# Minibinder replacements against a Variovorax monooxygenase

The target is antibiotic biosynthesis monooxygenase from an unclassified Variovorax.

Target sequence: MTKRNTEKILRTYGFWILSSLRDECREFLEATTLKELIGSPGNLRSVALFRDQEDGTVEVVIMALWDSMDSVKAFLGKQDLRKPRIDPTIDAKLFDREPYVRQYSLSDPDALALIPPSWR

Starting minibinder sequence: SDEAVEEFAELMVDLAENGVPPEEAKRRLSKKFNKIMEDYNFEQAVDFSLAVANKFRAYVEEIGTENAEIVFEQLKEVVREYMKEQEEQ

Predicted complex (target, then binder):
């Protein structure tokens, strides 16, 4: 019996906005996107990460941790697993974006004994 | 304005269709971008930049050529350089 259907899944999507839109973007994501993710069955944690760049842009990464691939599929429904679910409001304000969502399976929990506790 | 966005996008399409090298494409884009910005406040500059980027991104996705991607990368550099200069003032 395998544990692949019970593997935790991390999904990330990166995009860039012009720096003047940083606070507006953060407020929108907190009020809409993150609430939807956090409220979804099987979502363990979701956050938005912001990295100020020295070129007038901000890199934003939406990270969503899920308890299983089944939960991801239930959230996306019939949507392409590779594509992000982007609200049209924020979509119009993106300066640049990754073409696809990145998806990672977490390693076997037993293998995590090799990773410092502060990383887990 | 909508007219300025269309005019700028037409320049970008022309550069892509003629295979203009990145350095020359950037030079022509920068010249026209900065000329337009002379008449814009910062909020208008942001709105214009997003409108042009999104309009040309749609073109790149439709046509899918290397030349279109090259021109899009030069636009992004021009906008980033402008925005950085504005933040330093």
């Amino acid at each position: 019996m395998t544990k692949r259907n019970t593997e935790k899944i991390l999904r990330t999507y990166g995009f860039w906005i012009l720096s003047s839109l940083r606070d507006e973007c953060r407020e929108f994501l907190e009020a809409t996107t993150l609430k939807e993710l956090i409220g979804s069955p099987g979502n363990l944690r979701s956050v938005a990460l912001f990295r100020d760049q020295e070129d007038g842009t901000v890199e934003v990464v939406i990270m969503a941790l899920w308890d299983s691939m089944d939960s991801v599929k239930a959230f996306l429904g019939k949507q392409d697993l590779r594509k992000p679910r982007i609200d049209p409001t924020i979509d119009a304000k993106l300066f640049d974006r990754e073409p696809y969502v990145r998806q990672y399976s977490l390693s076997d929990p037993d293998a995590l004994a090799l990773i410092p506790p502060s990383w887990r | 304005s909508d007219e300025a966005v269309e005019e700028f996008a037409e320049l970008m399409v022309d550069l892509a269709e003629n295979g203009v090298p990145p350095e020359e494409a950037k030079r022509r884009l920068s010249k026209k971008f900065n000329k337009i910005m002379e008449d814009y406040n910062f909020e208008q500059a942001v709105d214009f930049s997003l409108a042009v980027a999104n309009k040309f991104r749609a073109y790149v996705e439709e046509i899918g050529t290397e030349n279109a991607e090259i021109v899009f990368e030069q636009l992004k550099e021009v906008v980033r350089e402008y925005m950085k200069e504005q933040e330093e003032q």

Structures and binding changes alike come from a computational model that assesses predicted interfaces, not from measurement.

## Round 1: R57I, K84L and E87Q

Together, R57I, K84L and E87Q are predicted to diminish binding relative to the starting design, which remains the baseline. Binder R57, on helix 3, hydrogen-bonds to the target's F95 backbone and forms a salt bridge with its D96. On helix 4, K84 rests against target D55 and E87 hydrogen-bonds to target S19. The variant cannot be placed reliably, perhaps because it loses two positive charges facing acidic residues.

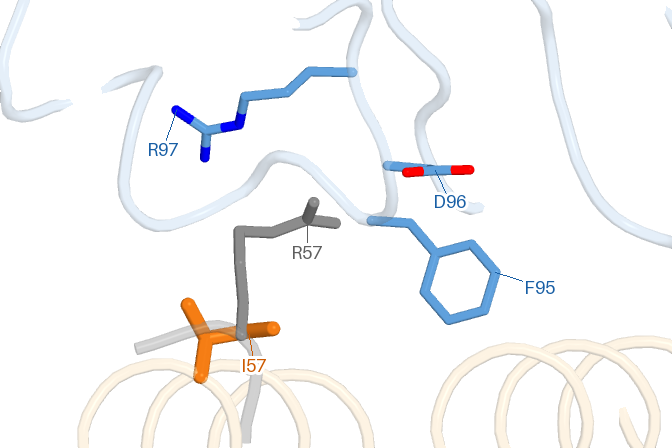
R57I overlaid on the baseline pose, with the old side chain gray, the new one orange and target F95, D96 and R97 blue. Throughout, dashed lines are the polar contacts of just the one model drawn; the text goes by what most predictions agree on, which may be fewer bonds.

## Round 2: M83A and K84A

The predicted effect of M83A with K84A is negative. These helix 4 neighbors contact target L18 and D55, respectively. Alanine probably falls short of both, though the variant has no dependable pose to confirm this.

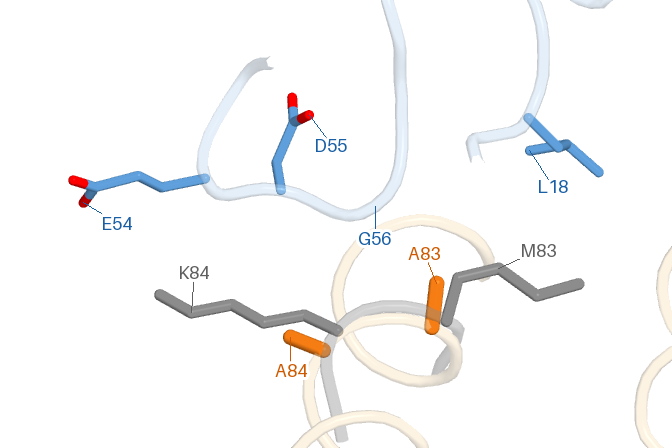
M83A and K84A superimposed on the baseline pose near target L18 and D55.

## Round 3: L50Y and M83N

L50Y plus M83N is predicted to diminish binding. Binder L50, on helix 3, lies against target L18, K93 and F95, and binder M83 also covers L18. The new arrangement is uncertain, but tyrosine may crowd this largely nonpolar patch while asparagine covers it poorly.

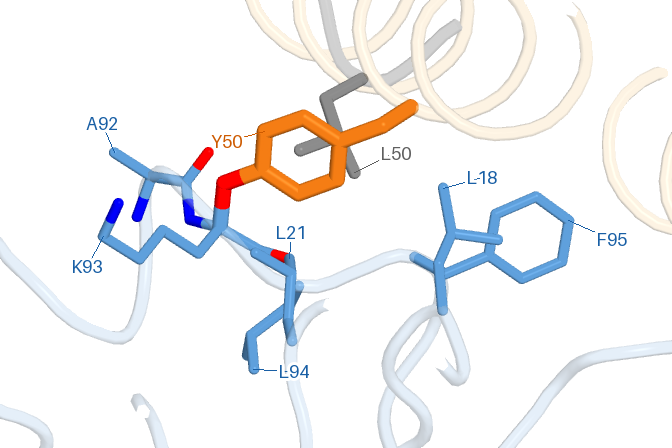
L50Y beside target L18, K93 and F95.

## Round 4: L50Q and M83Y

With L50Q and M83Y, the predicted effect is negative. Both aliphatic side chains touching target L18 are again replaced, and no clear binding mode emerges. Burying glutamine's amide or accommodating a rigid ring could each be costly.

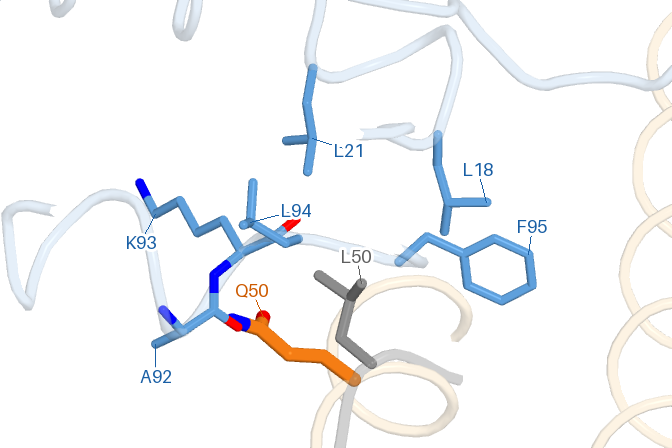
L50Q laid onto the baseline pose among target L18, K93 and F95.

## Round 5: A53Y and R57K

Combining A53Y and R57K is predicted to diminish binding. Binder A53, on helix 3, touches target F95, where tyrosine may be too large. Lysine keeps the charge of binder R57 but may not reach both the target backbone and D96. The variant's own contacts are unresolved.

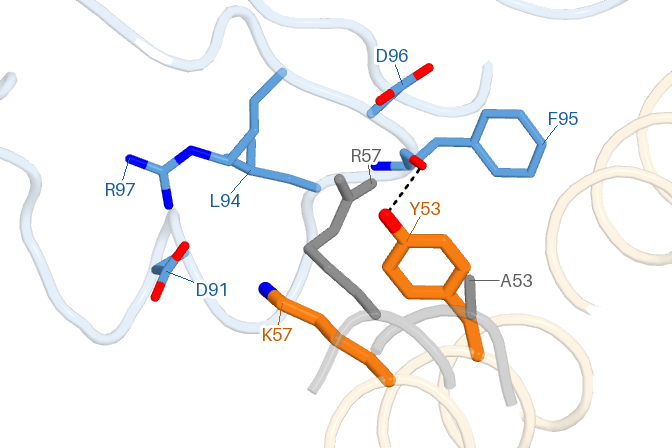
A53Y and R57K near target F95, D96 and R97.

## Round 6: E10D and A53V

E10D with A53V is predicted to boost binding greatly, and both enter the baseline. Binder position 10, on helix 1, has no persistent target contact before or after. Valine meets target F95 as alanine does, and its two extra methyl groups plausibly fit the ring more snugly. That makes A53V the likelier cause, although it is not tested alone.

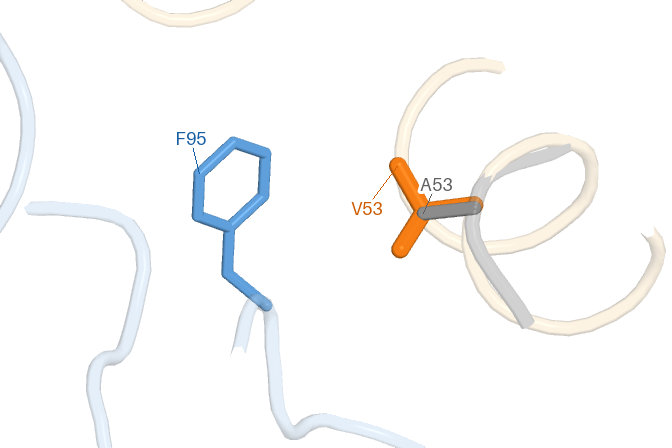
A53V next to target F95.

## Round 7: L50A and K84R

The predicted effect of L50A and K84R is strongly negative. Binder L50 packs against target L18 and K93, which alanine only grazes. R84 keeps the contact with target D55 but loses lysine's packing and backbone hydrogen bond with target E54. A new hydrogen bond from binder R57 to the target's L94 backbone apparently cannot compensate.

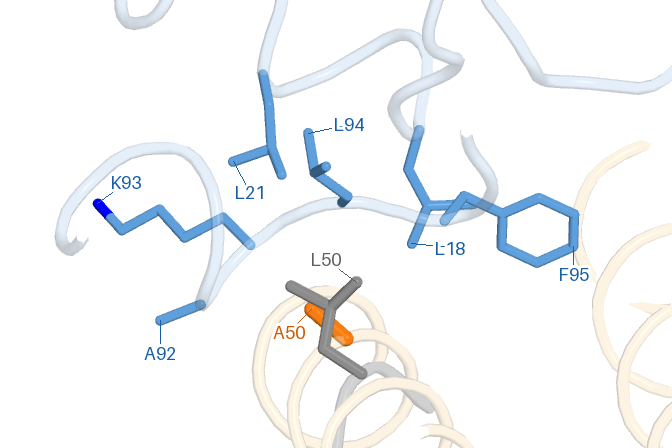
L50A with target L18, A92 and K93.

## Round 8: N54Q and K76V

N54Q and K76V together are predicted to diminish binding sharply. Binder N54 hydrogen-bonds to the target's A92 backbone, while K76, on helix 4, lies along target F95 and forms a salt bridge with target D96. The variant has no trustworthy pose. Valine cannot keep the bridge, and glutamine may be too long for the hydrogen bond.

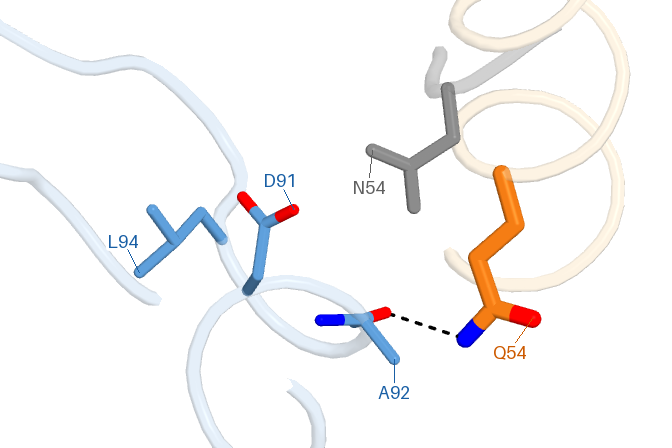
N54Q near target D91, A92 and L94.

## Round 9: R80S and E87F

For R80S with E87F, the predicted effect is large and negative. Binder R80 spans target D55, T57 and F95, pairing its charge with D55. Serine lacks that reach and charge, and phenylalanine cannot reproduce E87's hydrogen bond to target S19. Either loss could explain why the modelled complex becomes uncertain.

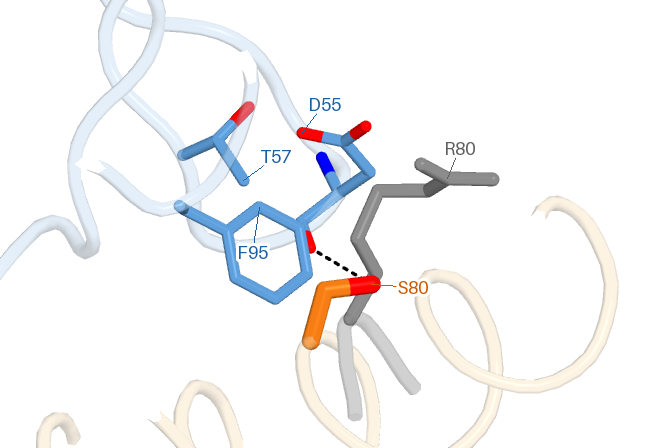
R80S facing target D55, T57 and F95.

## Round 10: V53T, V79T and E87M

V53T, V79T and E87M are jointly predicted to diminish binding substantially. Both binder valines contact target F95, so threonines would bring hydroxyl groups toward a nonpolar ring. Methionine also removes the carboxylate that bonds to target S19. Without a reliable pose, these explanations remain inferences.

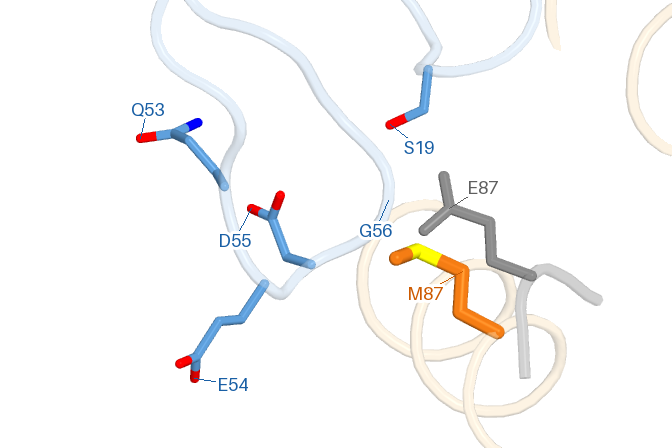
E87M near target S19, D55 and G56.

## Round 11: E3K and E85R

E3K and E85R leave predicted binding about the same and are not kept. Neither binder position, on helices 1 and 4, steadily touches the target with either charge, which probably explains the tolerance.

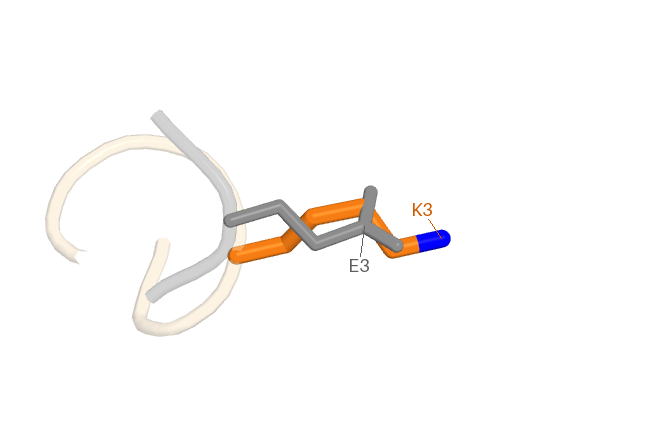
E3K, with no target residue close enough to draw.

## Round 12: L50R and K76E

L50R paired with K76E has a strongly negative predicted effect. Arginine puts a charge where leucine meets the target's hydrophobic L18 and positive K93. Glutamate would turn the salt bridge with target D96 into repulsion. Both are plausible causes, but the variant's placement is unclear.

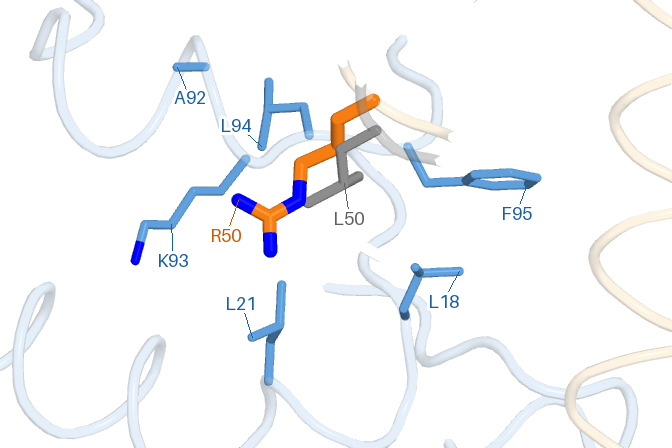
L50R overlaid on the baseline pose near target L18 and K93.

## Round 13: L50M and E87D

The predicted effect of L50M with E87D is roughly neutral, so the baseline stands. Methionine keeps leucine's contacts with target L18 and K93 and adds target L94 and F95. The shorter D87 loses the bond to target S19 and merely brushes target G56. Binder R57 gains a hydrogen bond to the target's L94 backbone and is no longer close to its R97. Gains and losses may cancel, or each may be small.

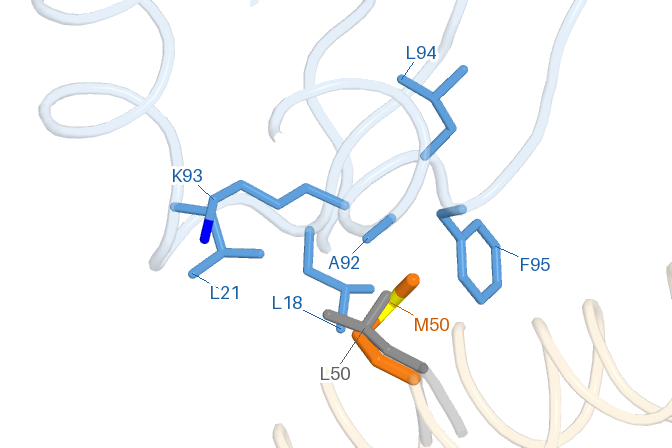
L50M among target L18, K93, L94 and F95.

## Round 14: D39G and F42N

D39G and F42N are predicted to boost binding, and both are carried forward. Binder position 39 sits in a loop, with no steady target contact either way. On helix 3, F42 rests on target S20 whereas asparagine only skims it, and binder V46 gains packing against target L18. A more flexible loop or a smaller side chain may let the helix settle closer, but the contacts do not establish this.

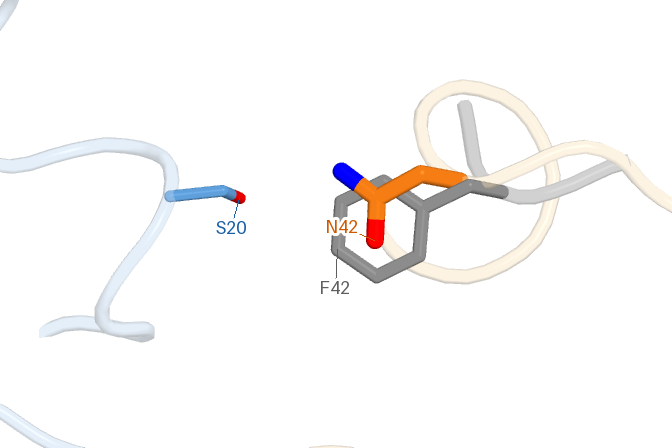
F42N beside target S20.

## Round 15: V53A and K76L

With V53A and K76L, the predicted effect is markedly negative. Alanine offers target F95 less surface than valine, and leucine cannot keep lysine's salt bridge with target D96. No convincing pose results. The starting design has a defined pose with A53, which suggests that losing K76 contributes.

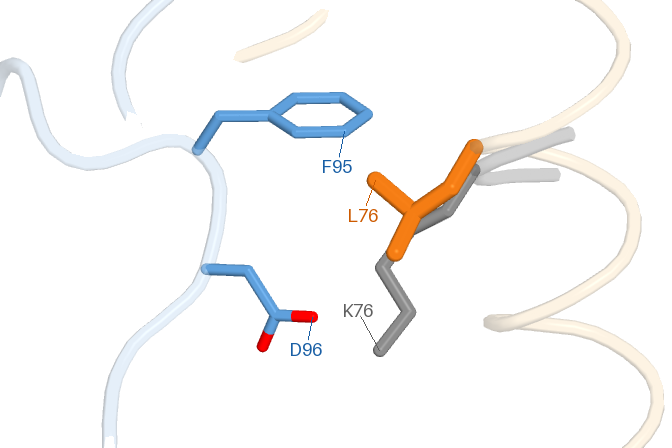
K76L superimposed on the baseline pose by target F95 and D96.

## Round 16: E3K and R27E

Predicted binding is essentially unchanged by E3K and R27E, and neither is adopted. These binder positions, on helices 1 and 2, make no lasting target contact before or after, so their charges seem to matter little.

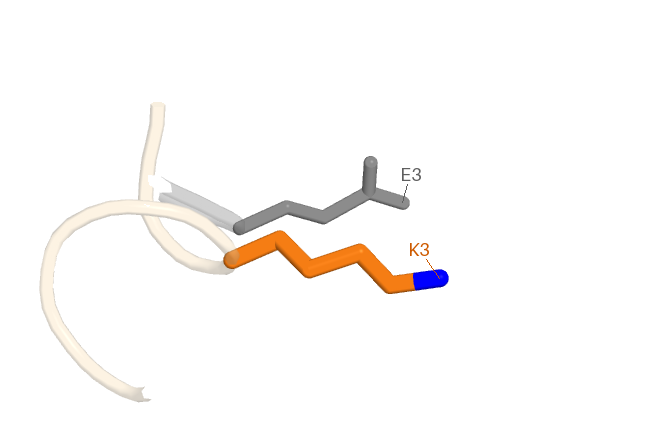
E3K on the binder, with no target residue within drawing range.

## Round 17: V46I, L50V and E87Y

The replacements V46I, L50V and E87Y are predicted to diminish binding greatly. Binder V46 contacts target L18 and L21, L50 contacts target L18 and K93, and E87 bonds to target S19. The variant cannot be positioned with confidence. Even conservative changes of shape may spoil the packing, although tyrosine at 87 could equally be responsible.

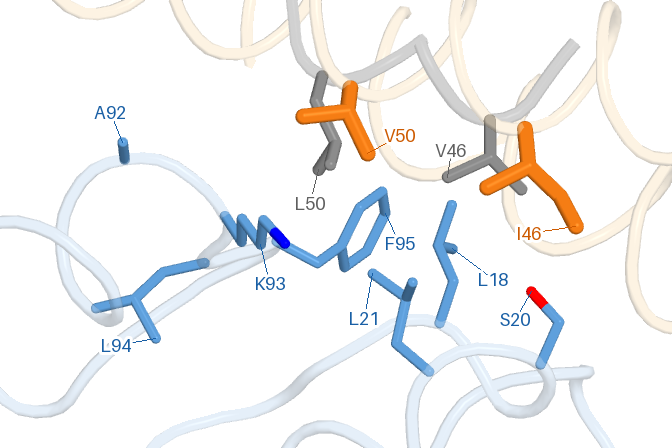
V46I and L50V near target L18, L21 and K93.

## Round 18: S49T, N67S and L75F

The predicted effect of S49T, N67S and L75F is positive, and all three join the baseline. On helix 3, S49 scarcely reaches target L18, whereas threonine, with its added methyl group, packs against target L18 and F95. Binder positions 67 and 75, on helix 4, have no steady target contact in either form.

Elsewhere, binder N42 gains a hydrogen bond to target S20, R57 gains one to the target's L94 backbone, and E61 forms a salt bridge with target R97. Binder L50 loses its packing against target L18. This suggests a small shift across the interface, for which no single replacement can be credited.

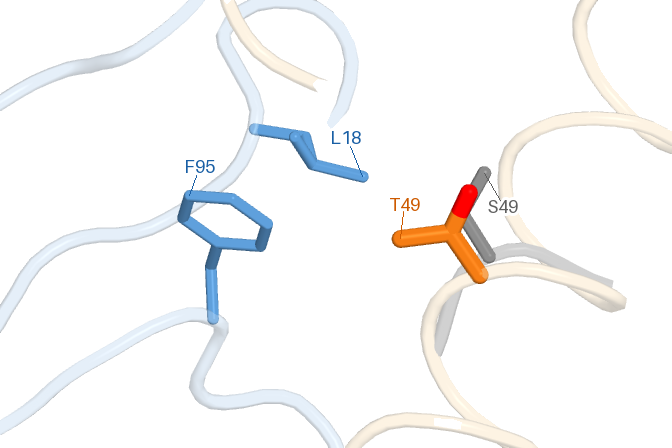
S49T alongside target L18 and F95.

## The resulting design

The best design overall carries E10D, D39G, F42N, S49T, A53V, N67S and L75F. It is predicted to bind far better than the start, and its interface is modelled with confidence.

Final sequence: SDEAVEEFADLMVDLAENGVPPEEAKRRLSKKFNKIMEGYNNEQAVDFTLAVVNKFRAYVEEIGTESAEIVFEQFKEVVREYMKEQEEQ

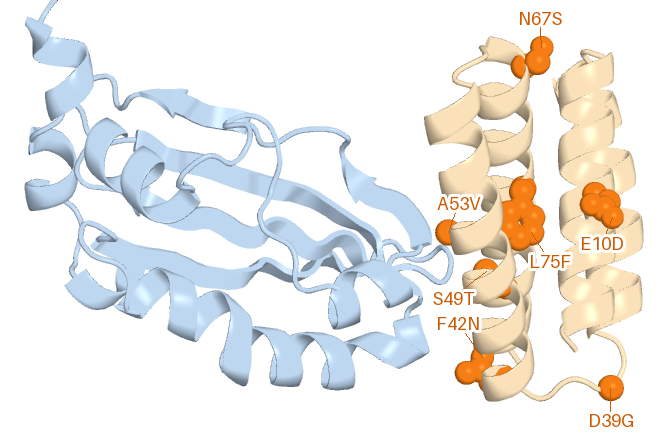
The whole final complex, with the target pale blue, the binder pale orange and side chains that differ from the start as orange spheres.

## What this target wants from a binder

The predictions favor close nonpolar packing from helices 3 and 4 around target F95 and L18. Binder T49, V53 and V79 meet F95 alongside the long side chains of K76 and R80, while V46, T49 and M83 cover L18. Position 50, against target K93, appears to suit leucine or methionine. Every variant with a smaller, aromatic, polar or charged residue there fares worse, though always alongside other replacements.

Around this center, the predictions favor complementary charges: binder K76 with target D96, R80 with target D55, and E61 with target R97. Binder K84 also rests on D55. Binder N54 and R57 supply hydrogen bonds to the target backbone, while N42 and E87 bond to target S20 and S19, respectively. The S19 bond may be dispensable, since one variant loses it with little net change.

The predictions argue against removing or reversing the positive charges facing target D55 and D96, and against shrinking the central hydrophobic side chains or replacing them with polar groups or bulky rings. The charge reversals tried away from the interface make little predicted difference.